Binding this site on the YueH-like protein from Bacillaceae meant covering a largely β-strand surface where oily and charged groups lay side by side. Its tyrosines offered both rings to pack against and hydroxyls to hydrogen-bond with, while its lysines and arginines needed either water or polar partners.

Target sequence: MKVRKANIIHNGEEIRNVYIYENKKEEYILVAVPQLEWSKIIKYEEINDKTREHLQNSIAKRSNENIAISLSSKITQWILEM

Starting minibinder, 69 residues: SSERRRRFLALLREFAAENPQVEERFRELGGGENDDSPEVEVKDINPEFAKRIEAEAKEMFEDDELLDQ

Predicted structure:
């Protein structure tokens, strides 16, 4: 399990921890942000040049567009570093 | 689906409580207030906890709504 700091302010609260669980055997990545009550499973085969946009749309449903833009970009970068 | 998501997020709170060294490691690394985030990894997670995460992940794969966990 990997943990990253988002360093994003939301309604006066800082969004701090992003949890990233990789299962190489089953070929998926699970990402969760408990403060937003948001999580997403990403299969390796689903990772492409549209992944950020898909994450942005998903996060926006649990937050707002500003957070979704920033967080989707950070998460995509972190996933690619794995 | 809402109950499933809450159960999974509660599981992550348990993980945080069982691994207080994660926040200590962030403090030791000293940085993370800017754009760069250090990575903290727990390599030897509790096997029982790993089973629970993977069980929740399997149920999330069966979710009808891709954007709403």
């Amino acid at each position: 399990m990997k943990v990253r700091k988002a360093n994003i302010i939301h309604n006066g609260e800082e969004i701090r921890n992003v949890y990233i669980y990789e299962n190489k055997k089953e070929e998926y990545i699970l990402v969760a942000v408990p403060q937003l009550e948001w999580s997403k499973i990403i299969k390796y085969e689903e990772i492409n040049d549209k992944t950020r946009e898909h994450l942005q749309n998903s996060i926006a449903k649990r937050s707002n567009e500003n957070i979704a833009i920033s967080l989707s970009s950070k998460i995509t970068q972190w996933i690619l570093e794995m | 689906s809402s109950e499933r998501r809450r159960r999974f997020l509660a599981l992550l709170r348990e993980f945080a409580a069982e691994n207080p060294q994660v926040e200590e490691r962030f403090r030791e690394l000293g940085g993370g207030e800017n754009d760069d985030s250090p990575e903290v990894e727990v390599k030897d997670i509790n096997p029982e906890f790993a089973k629970r995460i993977e069980a929740e992940a399997k149920e999330m794969f069966e979710d009808d709504e891709l954007l709403d966990q």

All structures and binding outcomes here were predictions from a modeled interface, not measurements.

At the start, binder Phe8, Leu9, Leu12 and Phe15 in helix 1 covered a patch including target Tyr19, Leu30 and Pro34. Helix 2 laid Phe26 across target Val3, Arg4 and Lys5, the following loop paired with the target's N-terminal backbone, and helix 3 reached target Tyr21, Tyr28 and Ile41. Each step was compared with the parent, the best design so far, and only predicted improvements were carried forward.

## Step 1: Arg13Lys

On a quick pass, Arg13Lys seemed neutral for predicted binding. The helix 1 arginine had only grazed target Pro34, and lysine found no lasting partner, so there was apparently little to lose.

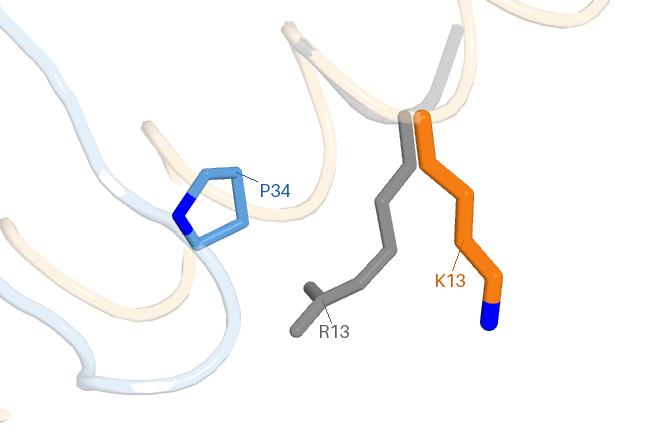
Arg13Lys near target Pro34, with the old side chain gray, the new one orange and the target blue. In every panel, a dashed line is a polar contact in that particular model; the description keeps to bonds found in a majority of the models.

## Step 2: Gln69Glu

Variant Gln69Glu had a predicted affinity similar to the parent's. The binder's last residue stopped resting against target Lys40, and the new acid formed no steady salt bridge, perhaps because chain ends tend to be mobile.

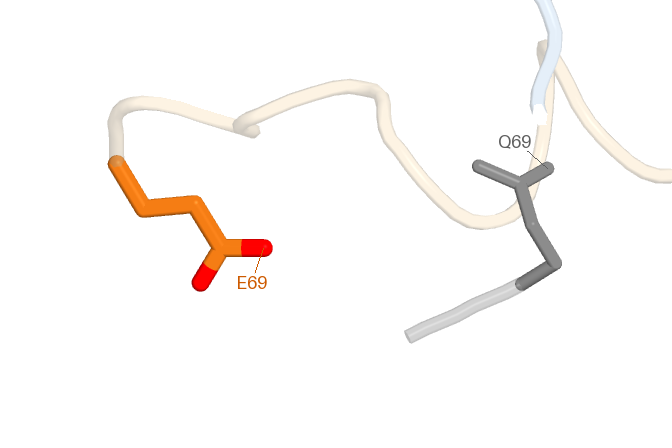
Gln69Glu, with the old binder overlaid on the new pose and no target residue near enough to draw.

## Step 3: Gly32Arg

Here Gly32Arg kept modeled binding steady. Neither residue engaged the target consistently from this loop position, so the added charge probably stayed in solvent.

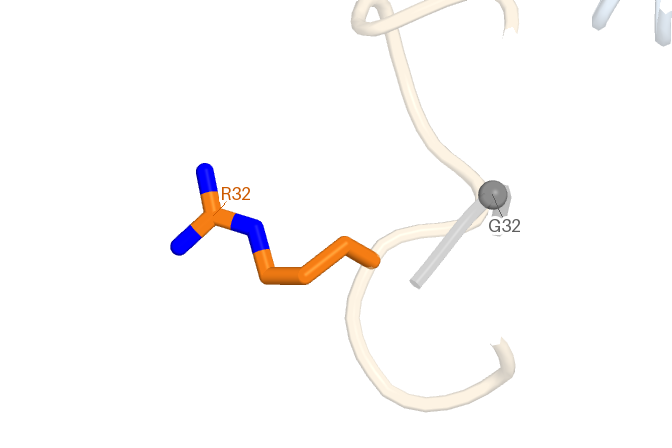
Gly32Arg, with the old binder overlaid on the new pose and no target residue within drawing range.

## Step 4: Glu33Ser

Once Glu33Ser was made, the predicted interaction was preserved. This neighboring loop residue had no stable target contact before or after, consistent with its size and charge mattering little.

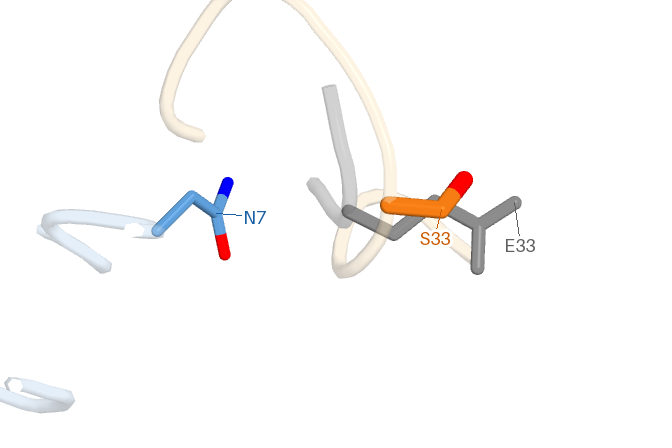
Glu33Ser near target Asn7.

## Step 5: Phe8Trp and Ala57Leu

Phe8Trp with Ala57Leu seemed to hurt predicted binding. In the parent, Phe8 of helix 1 sat against target Leu30, Ala32 and Ser39, and Ala57 of helix 3 against target Tyr28. The variant could not be placed reliably, leaving its contacts unknown. Both replacements were bulkier and may have crowded the interface, but neither could be blamed alone.

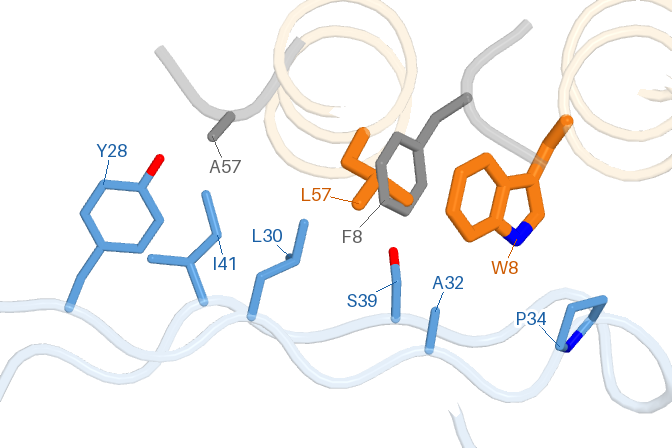
Phe8Trp and Ala57Leu with target Tyr28, Leu30, Ala32, Pro34, Ser39 and Ile41.

## Step 6: Glu41Asp

Variant Glu41Asp had a far higher predicted affinity and became the parent. Both acids lay against target Lys2, from a loop position between binder Val40 and Val42, whose backbones paired with target Val3 and Met1. Elsewhere, binder Phe8 traded target Ser39 for Met1, binder Arg5 and Arg13 reached target Ser39 and Pro34, and binder Phe15 and Val22 left target Met1 and Val3. Keeping the charge on a shorter side chain may have let the binder seat differently, though the contacts did not explain so large a gain.

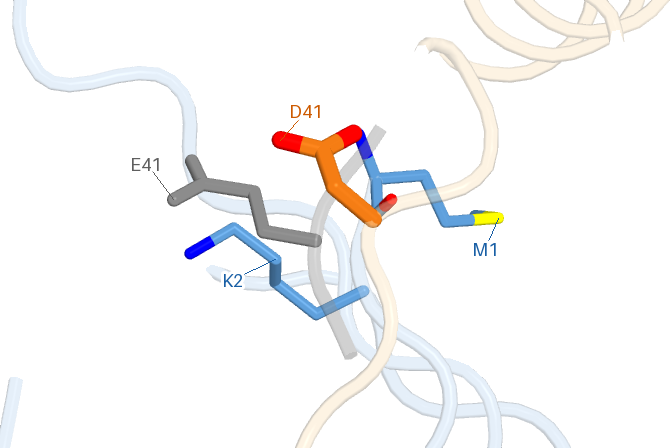
Glu41Asp beside target Met1 and Lys2.

## Step 7: Leu12Ile and Asp68Gln

Here Leu12Ile with Asp68Gln left computed binding about level. Isoleucine in helix 1 covered target Met1, Tyr19 and Pro34 as leucine had. In helix 3, glutamine replaced a salt bridge to target Lys43 with a hydrogen bond. Both positions kept their partners, which likely accounted for the tie.

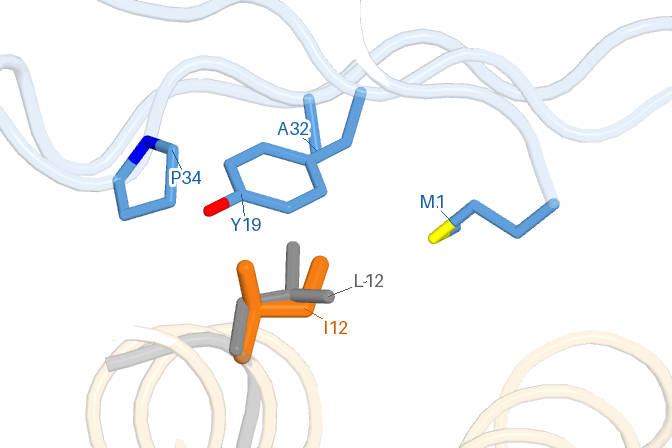
Leu12Ile among target Met1, Tyr19, Ala32 and Pro34.

## Step 8: Ala16Glu

Once Ala16Glu was made, the predicted interaction was strengthened, and the change was kept. Alanine in helix 1 had scarcely reached target Tyr19. Glutamate lay against that tyrosine and hydrogen-bonded to both it and target Asn17. The longer side chain probably helped by spanning a gap and bringing an acceptor to hydroxyl and amide donors.

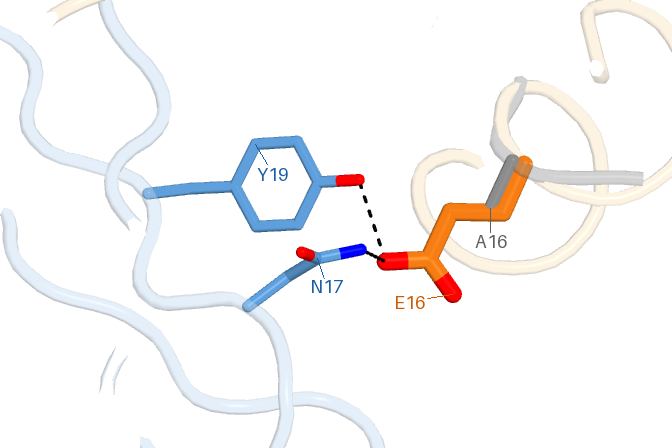
Ala16Glu with target Asn17 and Tyr19.

## Step 9: Lys58Glu

Lys58Glu seemed binding-neutral in the model. The helix 3 lysine had only brushed target Tyr21, Asn23 and Tyr28, whereas glutamate hydrogen-bonded to Asn23 and Tyr28. Those bonds may merely have repaid the cost of stripping water from the carboxylate.

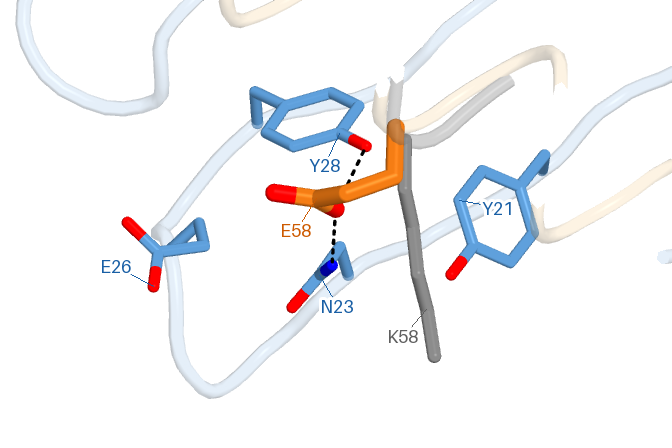
Lys58Glu with target Tyr21, Asn23, Glu26 and Tyr28.

## Step 10: Phe61Tyr

Variant Phe61Tyr was similar to the parent in computed affinity. Either ring in helix 3 lay against target Glu26, Tyr28 and Ile41, and the added hydroxyl gained no hydrogen bond to the target.

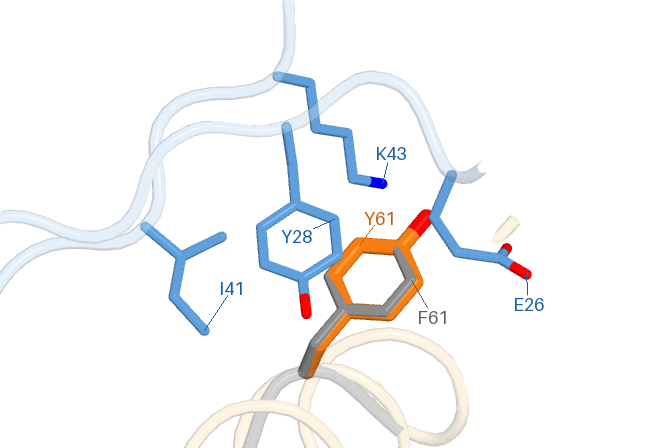
Phe61Tyr with target Glu26, Tyr28, Ile41 and Lys43.

## Step 11: Met60Leu

Here Met60Leu held predicted binding steady. Methionine in helix 3 had rested on target Leu30, while leucine only skimmed target Leu30 and Ile41. The looser fit apparently cost little, or was offset as binder Ser37 met target Trp78.

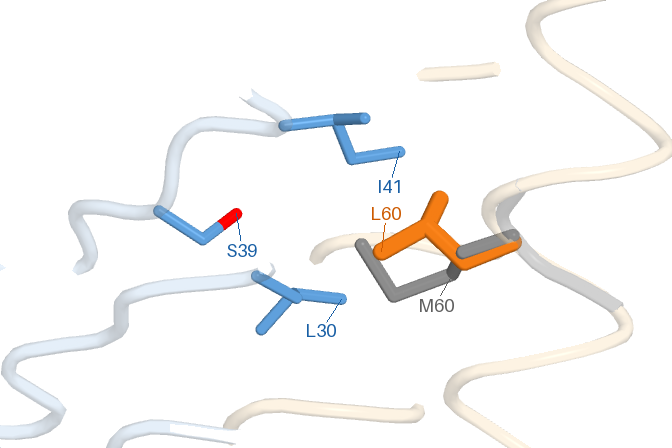
Met60Leu near target Leu30, Ser39 and Ile41.

## Step 12: Leu9Gly and Lys58Ser

Once Leu9Gly and Lys58Ser were made, the modeled interaction was undermined. Leucine in helix 1 had covered target Glu37 and Trp38, but glycine merely grazed target Pro34. Binder position 58 stayed in marginal contact with target Asn23 and Tyr28. Lost packing and glycine's tendency to loosen helices made Leu9Gly the likelier cause, although it was never tested alone.

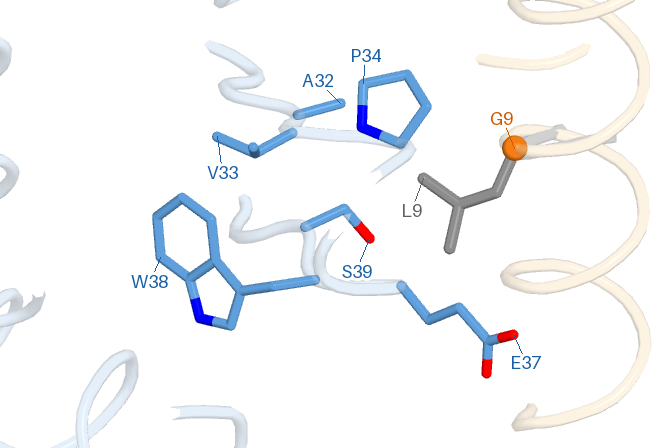
Leu9Gly with target residues including Pro34, Glu37 and Trp38.

## Step 13: Phe61Pro

On a quick pass, Phe61Pro seemed to leave predicted binding unchanged. Proline retained target Tyr28 and Ile41 but lost Glu26. The backbone of binder Ala57 gained a hydrogen bond to target Tyr28, while binder Glu65 lost its salt bridge to target Lys43. These shifts may have balanced, despite proline's usual cost in a helix.

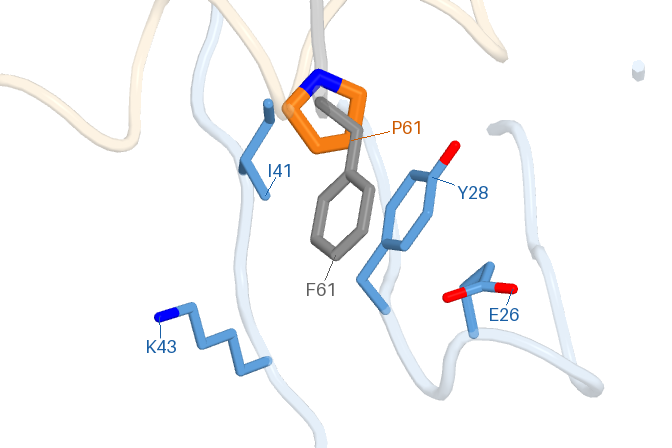
Phe61Pro with target Glu26, Tyr28, Ile41 and Lys43.

## Step 14: Met60Val and Glu62Arg

The variant with Met60Val and Glu62Arg had higher predicted affinity and became the parent. In helix 3, valine kept methionine's contact with target Leu30, position 62 remained without a steady partner, and binder Lys58 settled against target Tyr21. A more compact side chain or the reversed surface charge may have adjusted the helix, but their contributions could not be separated.

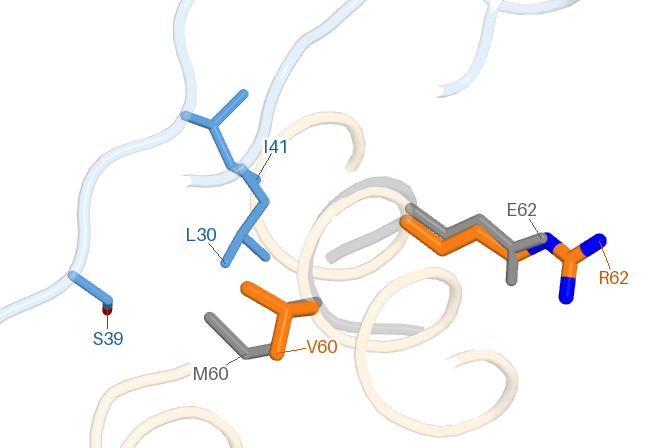
Met60Val and Glu62Arg with target Leu30, Ser39 and Ile41.

## Step 15: Lys58Glu

Here Lys58Glu, made on the new parent, kept computed binding steady. Glutamate preserved the packing against target Tyr21 and added hydrogen bonds to target Tyr21, Asn23 and Tyr28. As in step 9, water may have served those groups about equally well.

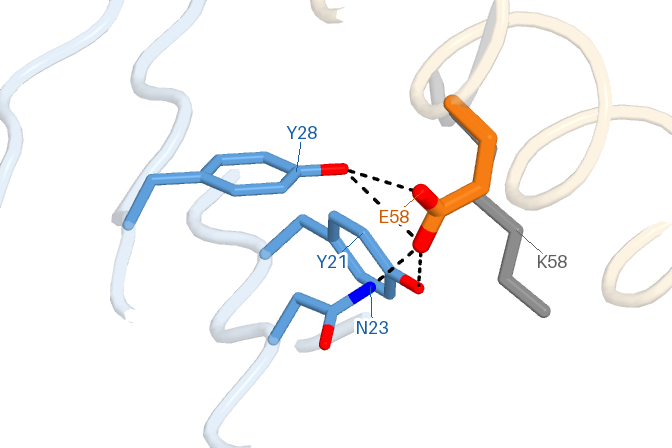
Lys58Glu beside target Tyr21, Asn23 and Tyr28.

## Step 16: Lys58Glu and Asp63Ala

Once Lys58Glu was paired with Asp63Ala, the predicted interaction remained much like the parent's. Glutamate made the same contacts as in step 15. Position 63 in helix 3 had no regular target partner as either residue, suggesting that its charge was dispensable.

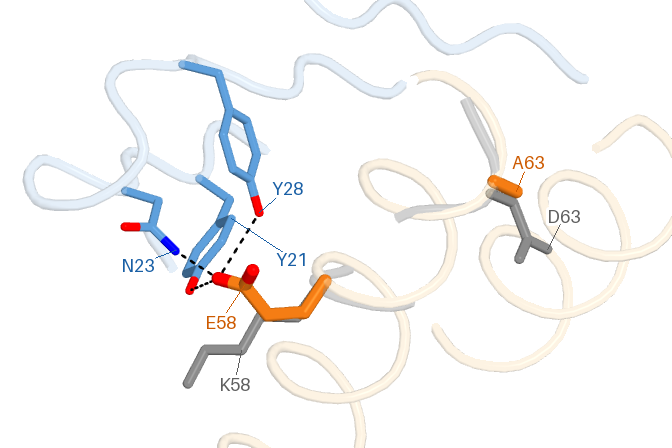
Lys58Glu and Asp63Ala with target Tyr21, Asn23 and Tyr28.

## Step 17: Val42Leu

Val42Leu seemed neutral for modeled binding. The loop residue kept its backbone hydrogen bond to target Met1 and its packing against Met1 and Tyr19, and now also reached target Val3. Binder Phe15 meanwhile lost target Tyr19, so the larger side chain may simply have redistributed the packing.

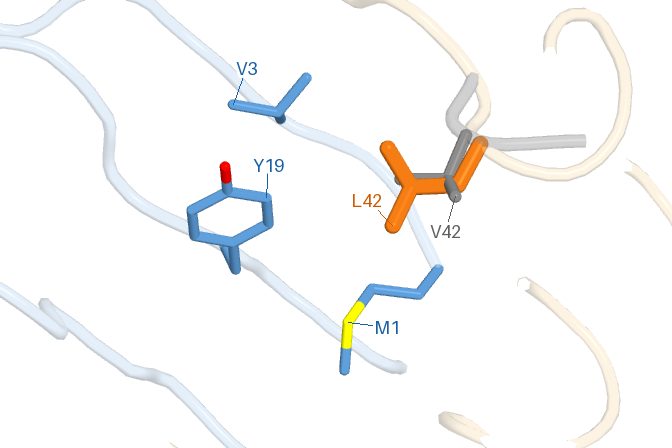
Val42Leu among target Met1, Val3 and Tyr19.

## Step 18: Glu33Pro

Variant Glu33Pro roughly matched the parent in predicted affinity. Glutamate had made glancing contact with target Asn7, and proline made none that lasted. Like the earlier serine, it suggested a permissive loop position.

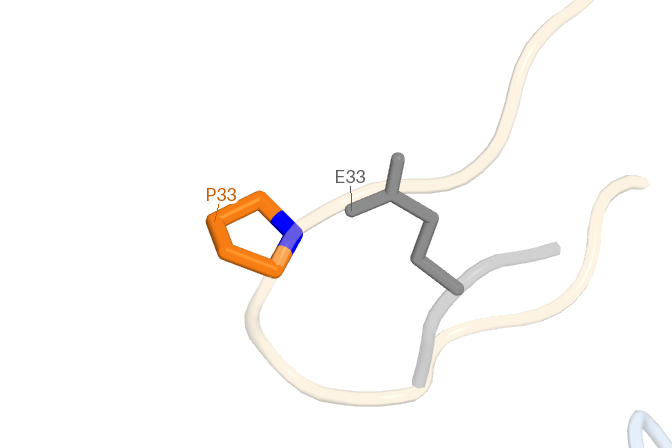
Glu33Pro, with the old binder overlaid on the new pose and no target residue close enough to show.

## Step 19: Phe26Tyr and Asp35Asn

Here Phe26Tyr with Asp35Asn lowered predicted binding. Phenylalanine in helix 2 had spanned target Val3, Arg4 and Lys5, whereas tyrosine kept only Lys5 and hydrogen-bonded to target Asn7. In the loop, asparagine lost aspartate's faint contact with target Lys74, Gln77 and Trp78. The hydroxyl may have drawn the ring out of place, or removing an acid near a lysine may have mattered; the pair left this unresolved.

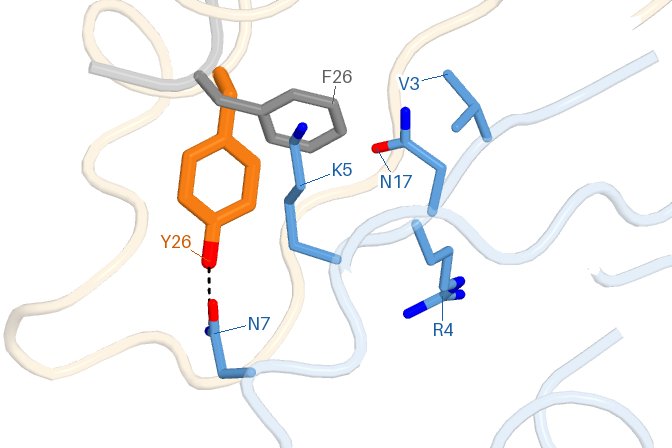
Phe26Tyr with target Val3, Arg4, Lys5, Asn7 and Asn17.

## The resulting design

The best design overall came from step 14. It carried Ala16Glu, Glu41Asp, Met60Val and Glu62Arg, had a confidently modeled interface, and was predicted to bind far better than the start.

Final sequence: SSERRRRFLALLREFEAENPQVEERFRELGGGENDDSPEVDVKDINPEFAKRIEAEAKEVFRDDELLDQ

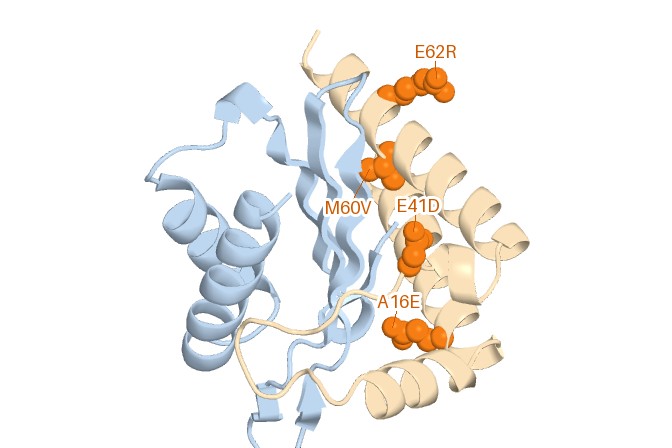
The final complex, with the target pale blue, the binder pale orange and side chains differing from the start as orange spheres.

## What the predictions favored

The predictions favored a binder loop running along the target's N-terminal segment. Binder Val40 and Val42 supplied backbone pairing, Glu39 formed salt bridges to target Lys2 and Arg4, and the shorter acid, aspartate, was strongly preferred at position 41. They also favored glutamate at binder position 16, long enough to reach target Asn17 and Tyr19.

Around these polar contacts, the favored design kept hydrophobic side chains at binder Phe8, Leu9, Leu12, Phe15 and Phe26, a small Ala57, and Val60 against target Leu30, accompanied by binder Arg62. Binder position 61 accepted phenylalanine, tyrosine or proline, all of which covered target Tyr28 and Ile41. Extra hydrogen bonds from position 58 and changes at 13, 32, 33 and 69 brought no predicted gain.

The changes to avoid, each seen only as a pair, were enlarging binder positions 8 and 57, trimming 9 and 58 to glycine and serine, and adding a hydroxyl to Phe26 while neutralizing Asp35.